A minibinder for ribosome-binding factor A

A phenylalanine on a strand of ribosome-binding factor A, the target, lay against three aromatic rings of the starting design, a helical minibinder of 94 residues. All structures and binding effects described here were inferred by computation, and none was measured.

Target sequence: MEETNRQKKIGGLLQKDLADILQNSLRESGRTGILISVSKVRVTTDLSIAKAYVSIFPSKHQEEVIKEINENKSQIKHEMAQRTRHQLRKMPDLSFYVDDSLEYIDGIEKSIKGKEDPVANPDLLDKRKKS

Starting binder sequence: DAEEELERLFRFALAYDDEFYFYYYLFLRMRKYLPSEELDNLRRLLIQAFDFFRNNDLSRDEEREFVKFMKKQLYRYYKEFLKEVRRRRRRRRQ

Predicted starting complex, target first:
Amino acid sequence: MEETNRQKKIGGLLQKDLADILQNSLRESGRTGILISVSKVRVTTDLSIAKAYVSIFPSKHQEEVIKEINENKSQIKHEMAQRTRHQLRKMPDLSFYVDDSLEYIDGIEKSIKGKEDPVANPDLLDKRKKS
Amino acid sequence: DAEEELERLFRFALAYDDEFYFYYYLFLRMRKYLPSEELDNLRRLLIQAFDFFRNNDLSRDEEREFVKFMKKQLYRYYKEFLKEVRRRRRRRRQ
Repeated sequence: MEETNRQKKIGGLLQKDLADILQNSLRESGRTGILISVSKVRVTTDLSIAKAYVSIFPSKHQEEVIKEINENKSQIKHEMAQRTRHQLRKMPDLSFYVDDSLEYIDGIEKSIKGKEDPVANPDLLDKRKKS
Repeated sequence: DAEEELERLFRFALAYDDEFYFYYYLFLRMRKYLPSEELDNLRRLLIQAFDFFRNNDLSRDEEREFVKFMKKQLYRYYKEFLKEVRRRRRRRRQ
């Protein structure tokens, strides 16, 4: 089922702060050299649950890190509720899932370096700072 | 502001590896075509990644894995960007 505009806006709101909170939690536990990215947050129709899909670098730490995140769900929810108290009446319950199935496009470097520019091109470079 | 911070982090990262020029250039390319929520999330991803790279001393093998990780994270945004490019081209040909 397709997300409503309200669900998308709430998901984006939550995604914004979750990455910072998760990264800070790792730092406080003494873990270095690990990057957490929040790929997507999907909120249920009744807005009671937020499903957060996270990617973890390097992948060898993935199981350990996701376990730690789930052990700290209540604290993460509390910190999120503080940051969103003016936008949300009630913070959804959080569920965390690893997002490790992403693919990349082999041609992306060629397209960006101007060899296969999909826009065909002078506009790429002219408006860097003056939009 | 956030654009100046991203450019500063990009220039730092470029001193270590040309691949980071590619990521900032990709951002500049896509920013005219993505919805504002997606653009905000992409900007944050790039700042976080460049800051991570600056603050961690990765081996050459780890740098290659980091580049693969970043390309995977950017894939969703790139697909959305291509859809919008194709939509605008069809409209112009009319």

That residue, Phe57, formed a hydrophobic patch with target Leu35, covered by binder Phe52, Phe66 and Phe69. The binder's third helix also met the target helix bearing Gln15, Lys16 and Asp20, while its second and fourth helices reached the region around target Ile112. Each variant was made from, and compared with, the best design so far, called the template.

1. Changing binder Arg29 to Leu had no consequence for predicted binding. The arginine, on the second helix, had formed a salt bridge with target Asp117 and rested against Val119, which leucine only grazed. The pose shifted and binder Tyr23 gained a hydrogen bond to target Glu109, possibly offsetting the loss. The template kept arginine.

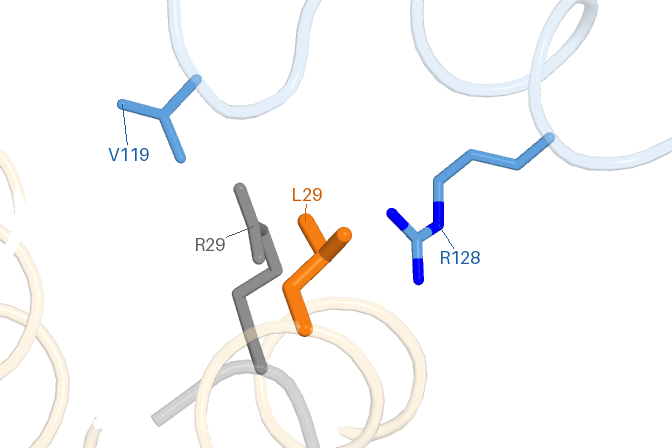
Binder Arg29 (gray) to Leu (orange), with target Val119 and Arg128 (blue) and the old binder superimposed on the new pose. Each close-up shows one of several predicted models, with close polar atoms joined by dashes; the text counts only contacts that most of the models share.

2. Here binder Phe69 to Leu kept modelled binding steady. From the fourth helix, the ring had spanned target Leu35, Ser55, Ile56 and Phe57, whereas leucine, in a shifted pose, reached only Phe57. A smaller hydrophobic group seemed sufficient, but was not adopted.

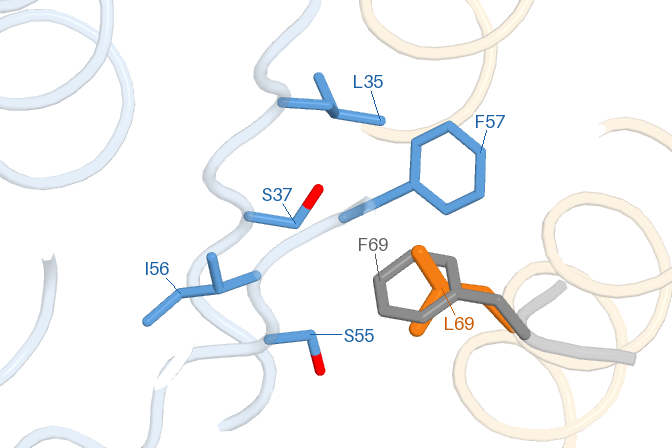
Binder Phe69 to Leu, with target Leu35, Ser37, Ser55, Ile56 and Phe57.

3. Binder Phe81 to Trp appeared to have no effect on computed binding. Phenylalanine on the fourth helix had leaned on target Pro118. The pose moved and the larger indole found no lasting partner, suggesting that this contact mattered little. The template was unchanged.

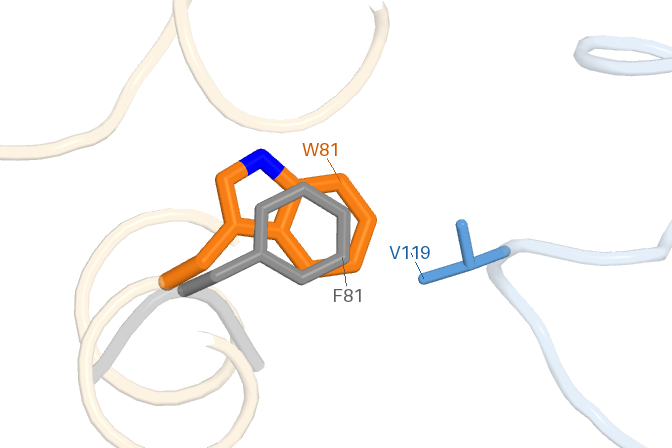
Binder Phe81 to Trp, with target Val119 and the old binder overlaid on the new pose.

4. The predicted consequence of binder Glu7 to Gly was preserved binding. Neither residue made steady contact with the target from this position on the first helix. Glycine tends to destabilize helices, but no cost was evident. Glutamate stayed.

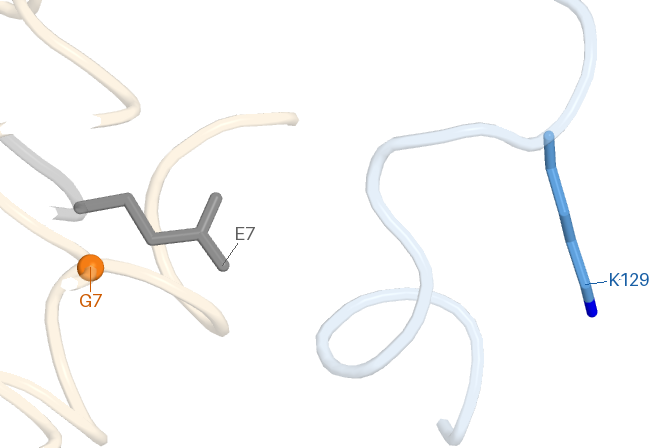
Binder Glu7 to Gly, with target Lys129.

5. Here binder Lys71 to Arg left expected binding level. Both side chains formed a salt bridge from the fourth helix to target Glu109, although the packing moved from that residue to Ile105. Conserving the charge probably made the two interchangeable, and the template retained lysine.

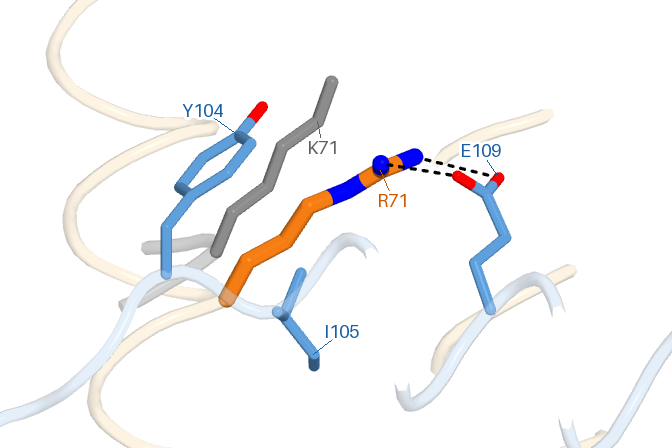
Binder Lys71 to Arg, with target Tyr104, Ile105 and Glu109.

6. Binder Glu62 to Ser seemed to make no difference to predicted binding. Either residue merely brushed target Phe57 from the fourth helix, so there was presumably little to lose with the charge. The substitution was set aside.

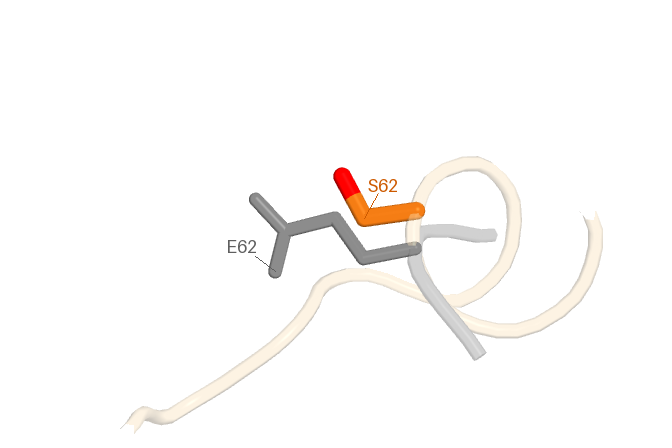
Binder Glu62 to Ser, with no target residue near enough to be drawn.

7. The computed consequence of binder Glu37 to Ile was strengthened binding. Glutamate on the third helix had scarcely reached target Lys9, whereas isoleucine settled against target Gly12. Glycine leaves a helix surface open, and a branched hydrocarbon plausibly covered it well. Hydrogen bonds also arose from binder Asn41 to the backbone of target Gly12 and from binder Tyr77 to target Gln15. This variant became the template.

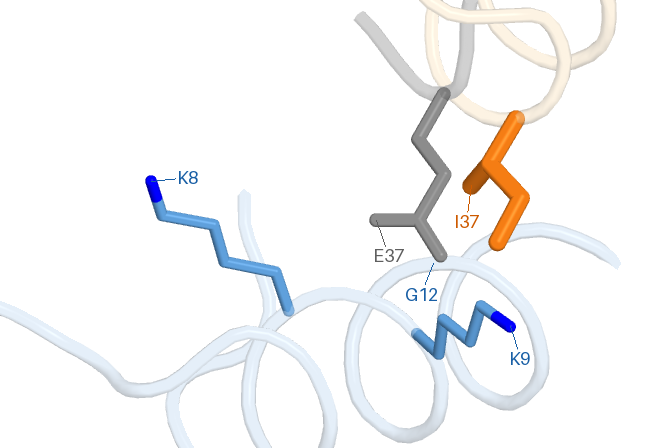
Binder Glu37 to Ile, with target Lys8, Lys9 and Gly12.

8. Here binder Arg44 to Tyr raised predicted binding. In the template, this third-helix arginine lay against target Lys16, bringing two positive charges together. Tyrosine stretched across target Lys16, Ala19 and Asp20, and hydrogen-bonded to both the side chain and the backbone of Asp20. Relief of repulsion, broader packing and the new bonds may all have helped, despite two hydrogen bonds lost elsewhere. Tyr44 joined Ile37 in the template.

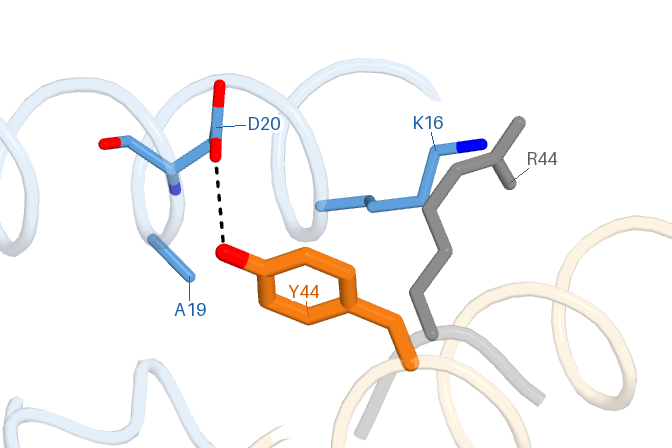
Binder Arg44 to Tyr, with target Lys16, Ala19 and Asp20.

9. Binder Tyr75 to Val appeared not to alter modelled binding. Tyrosine on the fourth helix had touched target Glu103 and Ile105. Valine kept the former and exchanged the latter for Ile108 as the pose shifted, suggesting a surface that accepted more than one arrangement. The template kept tyrosine.

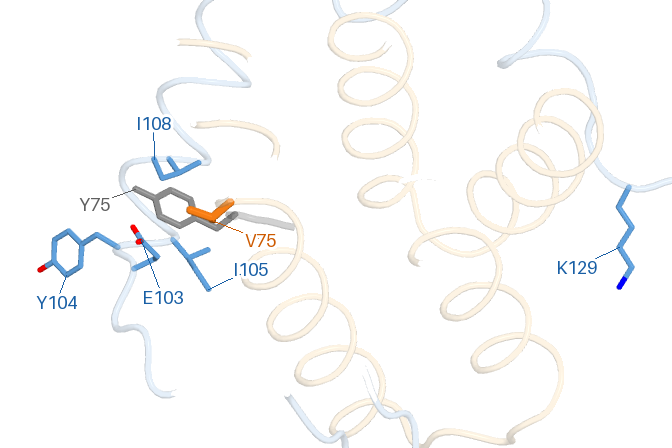
Binder Tyr75 to Val, with target Glu103, Tyr104, Ile105, Ile108 and Lys129.

10. Replacing binder Phe22 with His was of little consequence for expected binding. The phenyl ring on the second helix had covered target Ile108, Glu109 and Ile112. Histidine held only Ile112 but added a hydrogen bond to its backbone, while binder Tyr23 and Leu26 closed on the same residue. These gains may have balanced the losses, and the template stood.

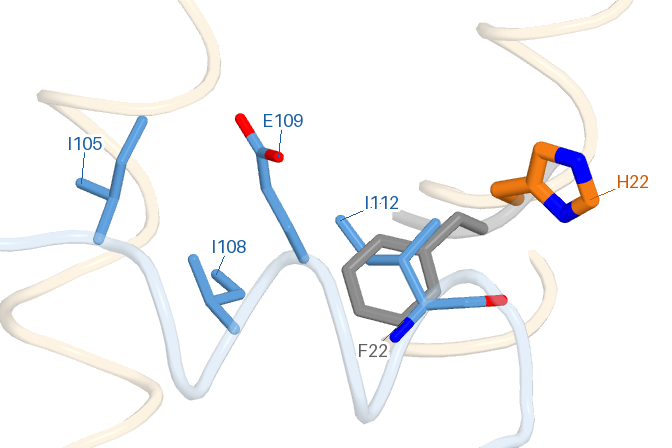
Binder Phe22 to His, with target Ile105, Ile108, Glu109 and Ile112.

11. Here binder Phe22 to Val held computed binding steady. Valine retained target Glu109 and Ile112 but lost Ile108, and binder Val85 and Arg86 came against target Leu125. Together with the histidine variant, this implied that the position did not require a large hydrophobic ring. Valine was not carried forward.

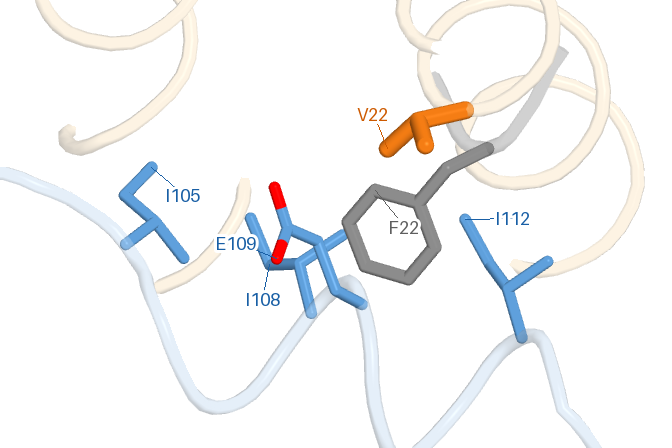
Binder Phe22 to Val, with target Ile105, Ile108, Glu109 and Ile112.

12. Binder Phe52 to Val appeared to leave predicted binding intact. From the third helix, valine still met target Gly33 and Leu35 but fell short of Ile34 and Phe57. New hydrogen bonds, from binder Gln48 to target Arg27 and from binder Asn56 to the backbone of target Thr32, perhaps compensated. Phenylalanine remained in the template.

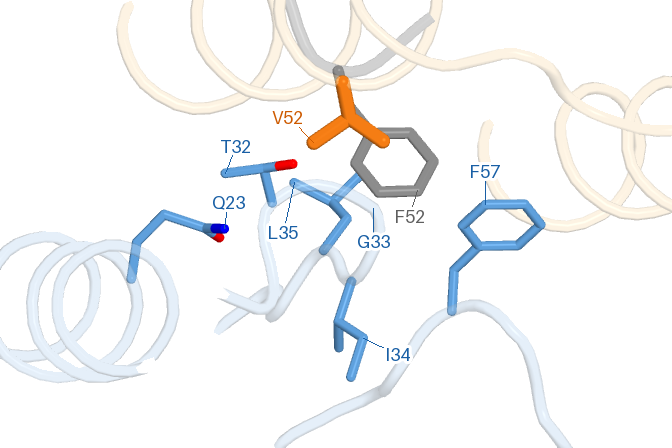
Binder Phe52 to Val, with target Gln23, Thr32, Gly33, Ile34, Leu35 and Phe57.

13. The modelled consequence of binder Phe69 to Leu, now alongside Ile37 and Tyr44, was again preserved binding. As before, the pose shifted and the side chain gave up target Leu35, Ser55 and Ile56 while keeping Phe57. The ring's wider reach thus seemed dispensable in both backgrounds. The template did not change.

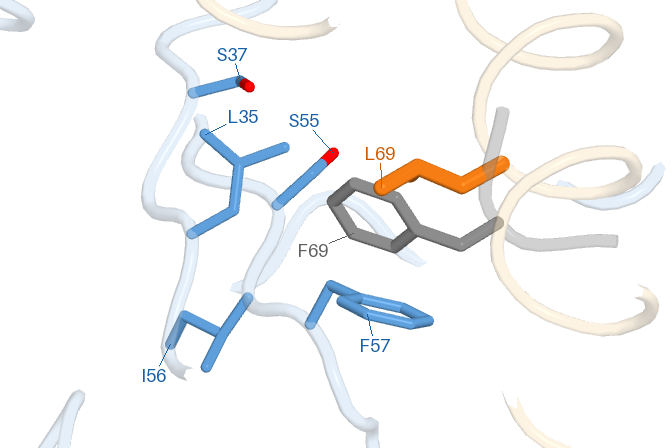
Binder Phe69 to Leu, with target Leu35, Ser37, Ser55, Ile56 and Phe57.

14. Here binder Asn41 to Leu lowered predicted binding. Lying between Ile37 and Tyr44 on the binder's third helix, asparagine had hydrogen-bonded to the backbone of target Gly12 and Lys16. Leucine, similar in size but lacking the amide, could only rest against target Gln15 and Lys16. The pose shifted, and binder Tyr77 lost its hydrogen bond to target Gln15. Nonpolar contact apparently could not replace these bonds, and asparagine was retained.

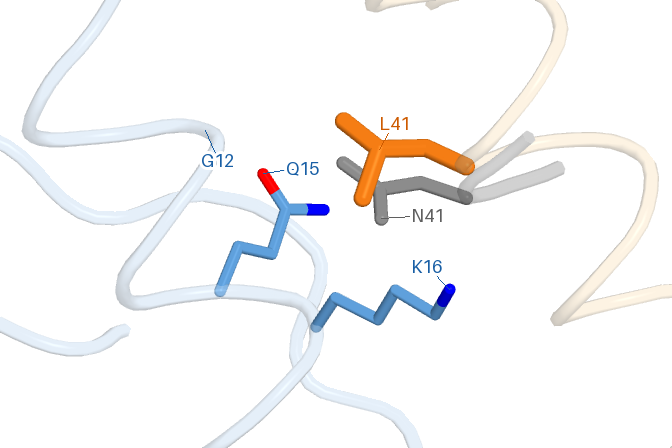
Binder Asn41 to Leu, with target Gly12, Gln15 and Lys16.

15. Binder Phe27 to Lys appeared to improve computed binding to the target. Neither residue, on the second helix, made a lasting target contact, so direct interactions did not explain the gain. In the shifted pose, binder Gln48 regained a hydrogen bond to the backbone of target Ile36, and binder Gln73 regained one to target Ser39. Binder Glu19 no longer lay near the like charge of target Glu109, while binder Phe22 left target Glu109 and Ile112. The benefit may have come from this repositioning. Lys27 entered the template.

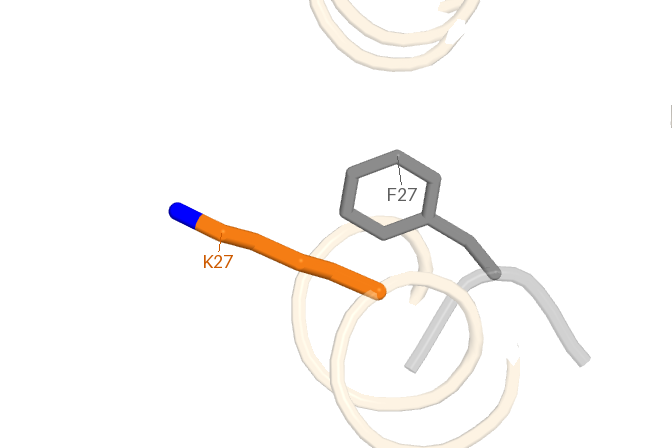
Binder Phe27 to Lys, with the old binder overlaid on the new pose and no target residue near enough to be drawn.

16. The expected consequence of binder Gln73 to Arg was essentially unchanged binding. Glutamine on the fourth helix had hydrogen-bonded to target Ser39 and Ser55, whereas arginine, in a shifted pose, bonded only to Ser55. Either long polar side chain seemed to serve, and the template kept glutamine.

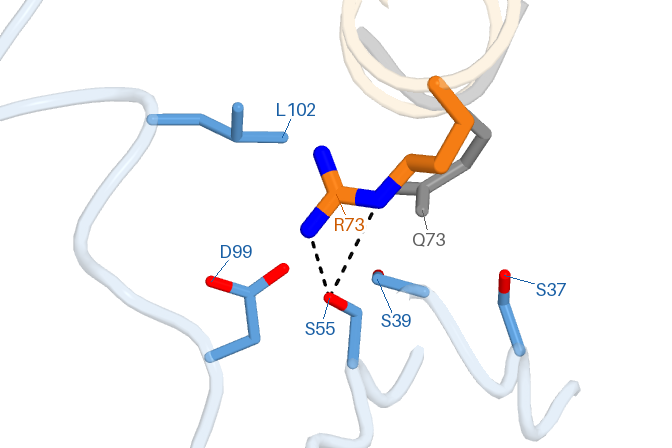
Binder Gln73 to Arg, with target Ser37, Ser39, Ser55, Asp99 and Leu102.

The best design was variant 15, which combined Glu37 to Ile, Arg44 to Tyr and Phe27 to Lys. It was predicted to bind far better than the starting design, and its interface was modelled with confidence.

Final binder sequence: DAEEELERLFRFALAYDDEFYFYYYLKLRMRKYLPSIELDNLRYLLIQAFDFFRNNDLSRDEEREFVKFMKKQLYRYYKEFLKEVRRRRRRRRQ

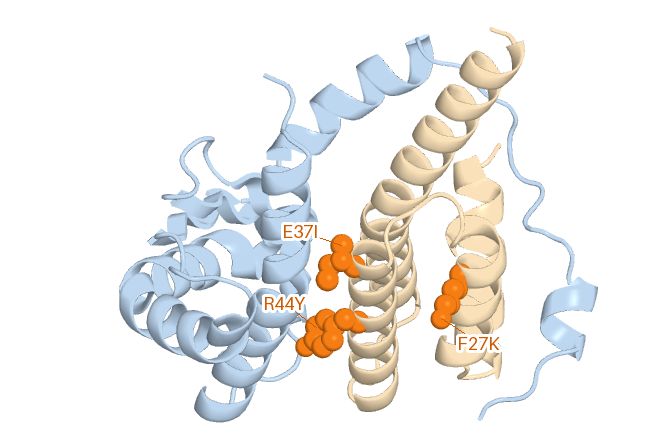
The final complex, with the target in pale blue, the binder in pale orange and the substituted side chains Lys27, Ile37 and Tyr44 as orange spheres.

The predictions favored a binder whose third helix matched the target helix running from Gly12 to Asp20. That meant a branched hydrophobic residue at binder position 37 against target Gly12 and Leu13, a hydrogen-bonding amide at 41, and a tyrosine at 44 that could both pack and bond to target Asp20. Away from the interface, lysine was preferred to phenylalanine at binder position 27, for uncertain reasons.

Over target Leu35 and Phe57, the favored design kept hydrophobic side chains at binder positions 52, 66 and 69, although 52 and 69 each tolerated a smaller one when changed singly. Binder Gln48, Asn56, Gln73 and Tyr77 supplied hydrogen bonds, and binder Arg76 and Lys79 paired with target Asp99 and Asp106, though of these only position 73 was varied. Substitutions facing target Glu103 to Val119 brought no predicted gain. The choices to avoid, by these predictions, were glutamate at binder position 37, arginine at 44 beside target Lys16, and a nonpolar replacement for the amide at 41.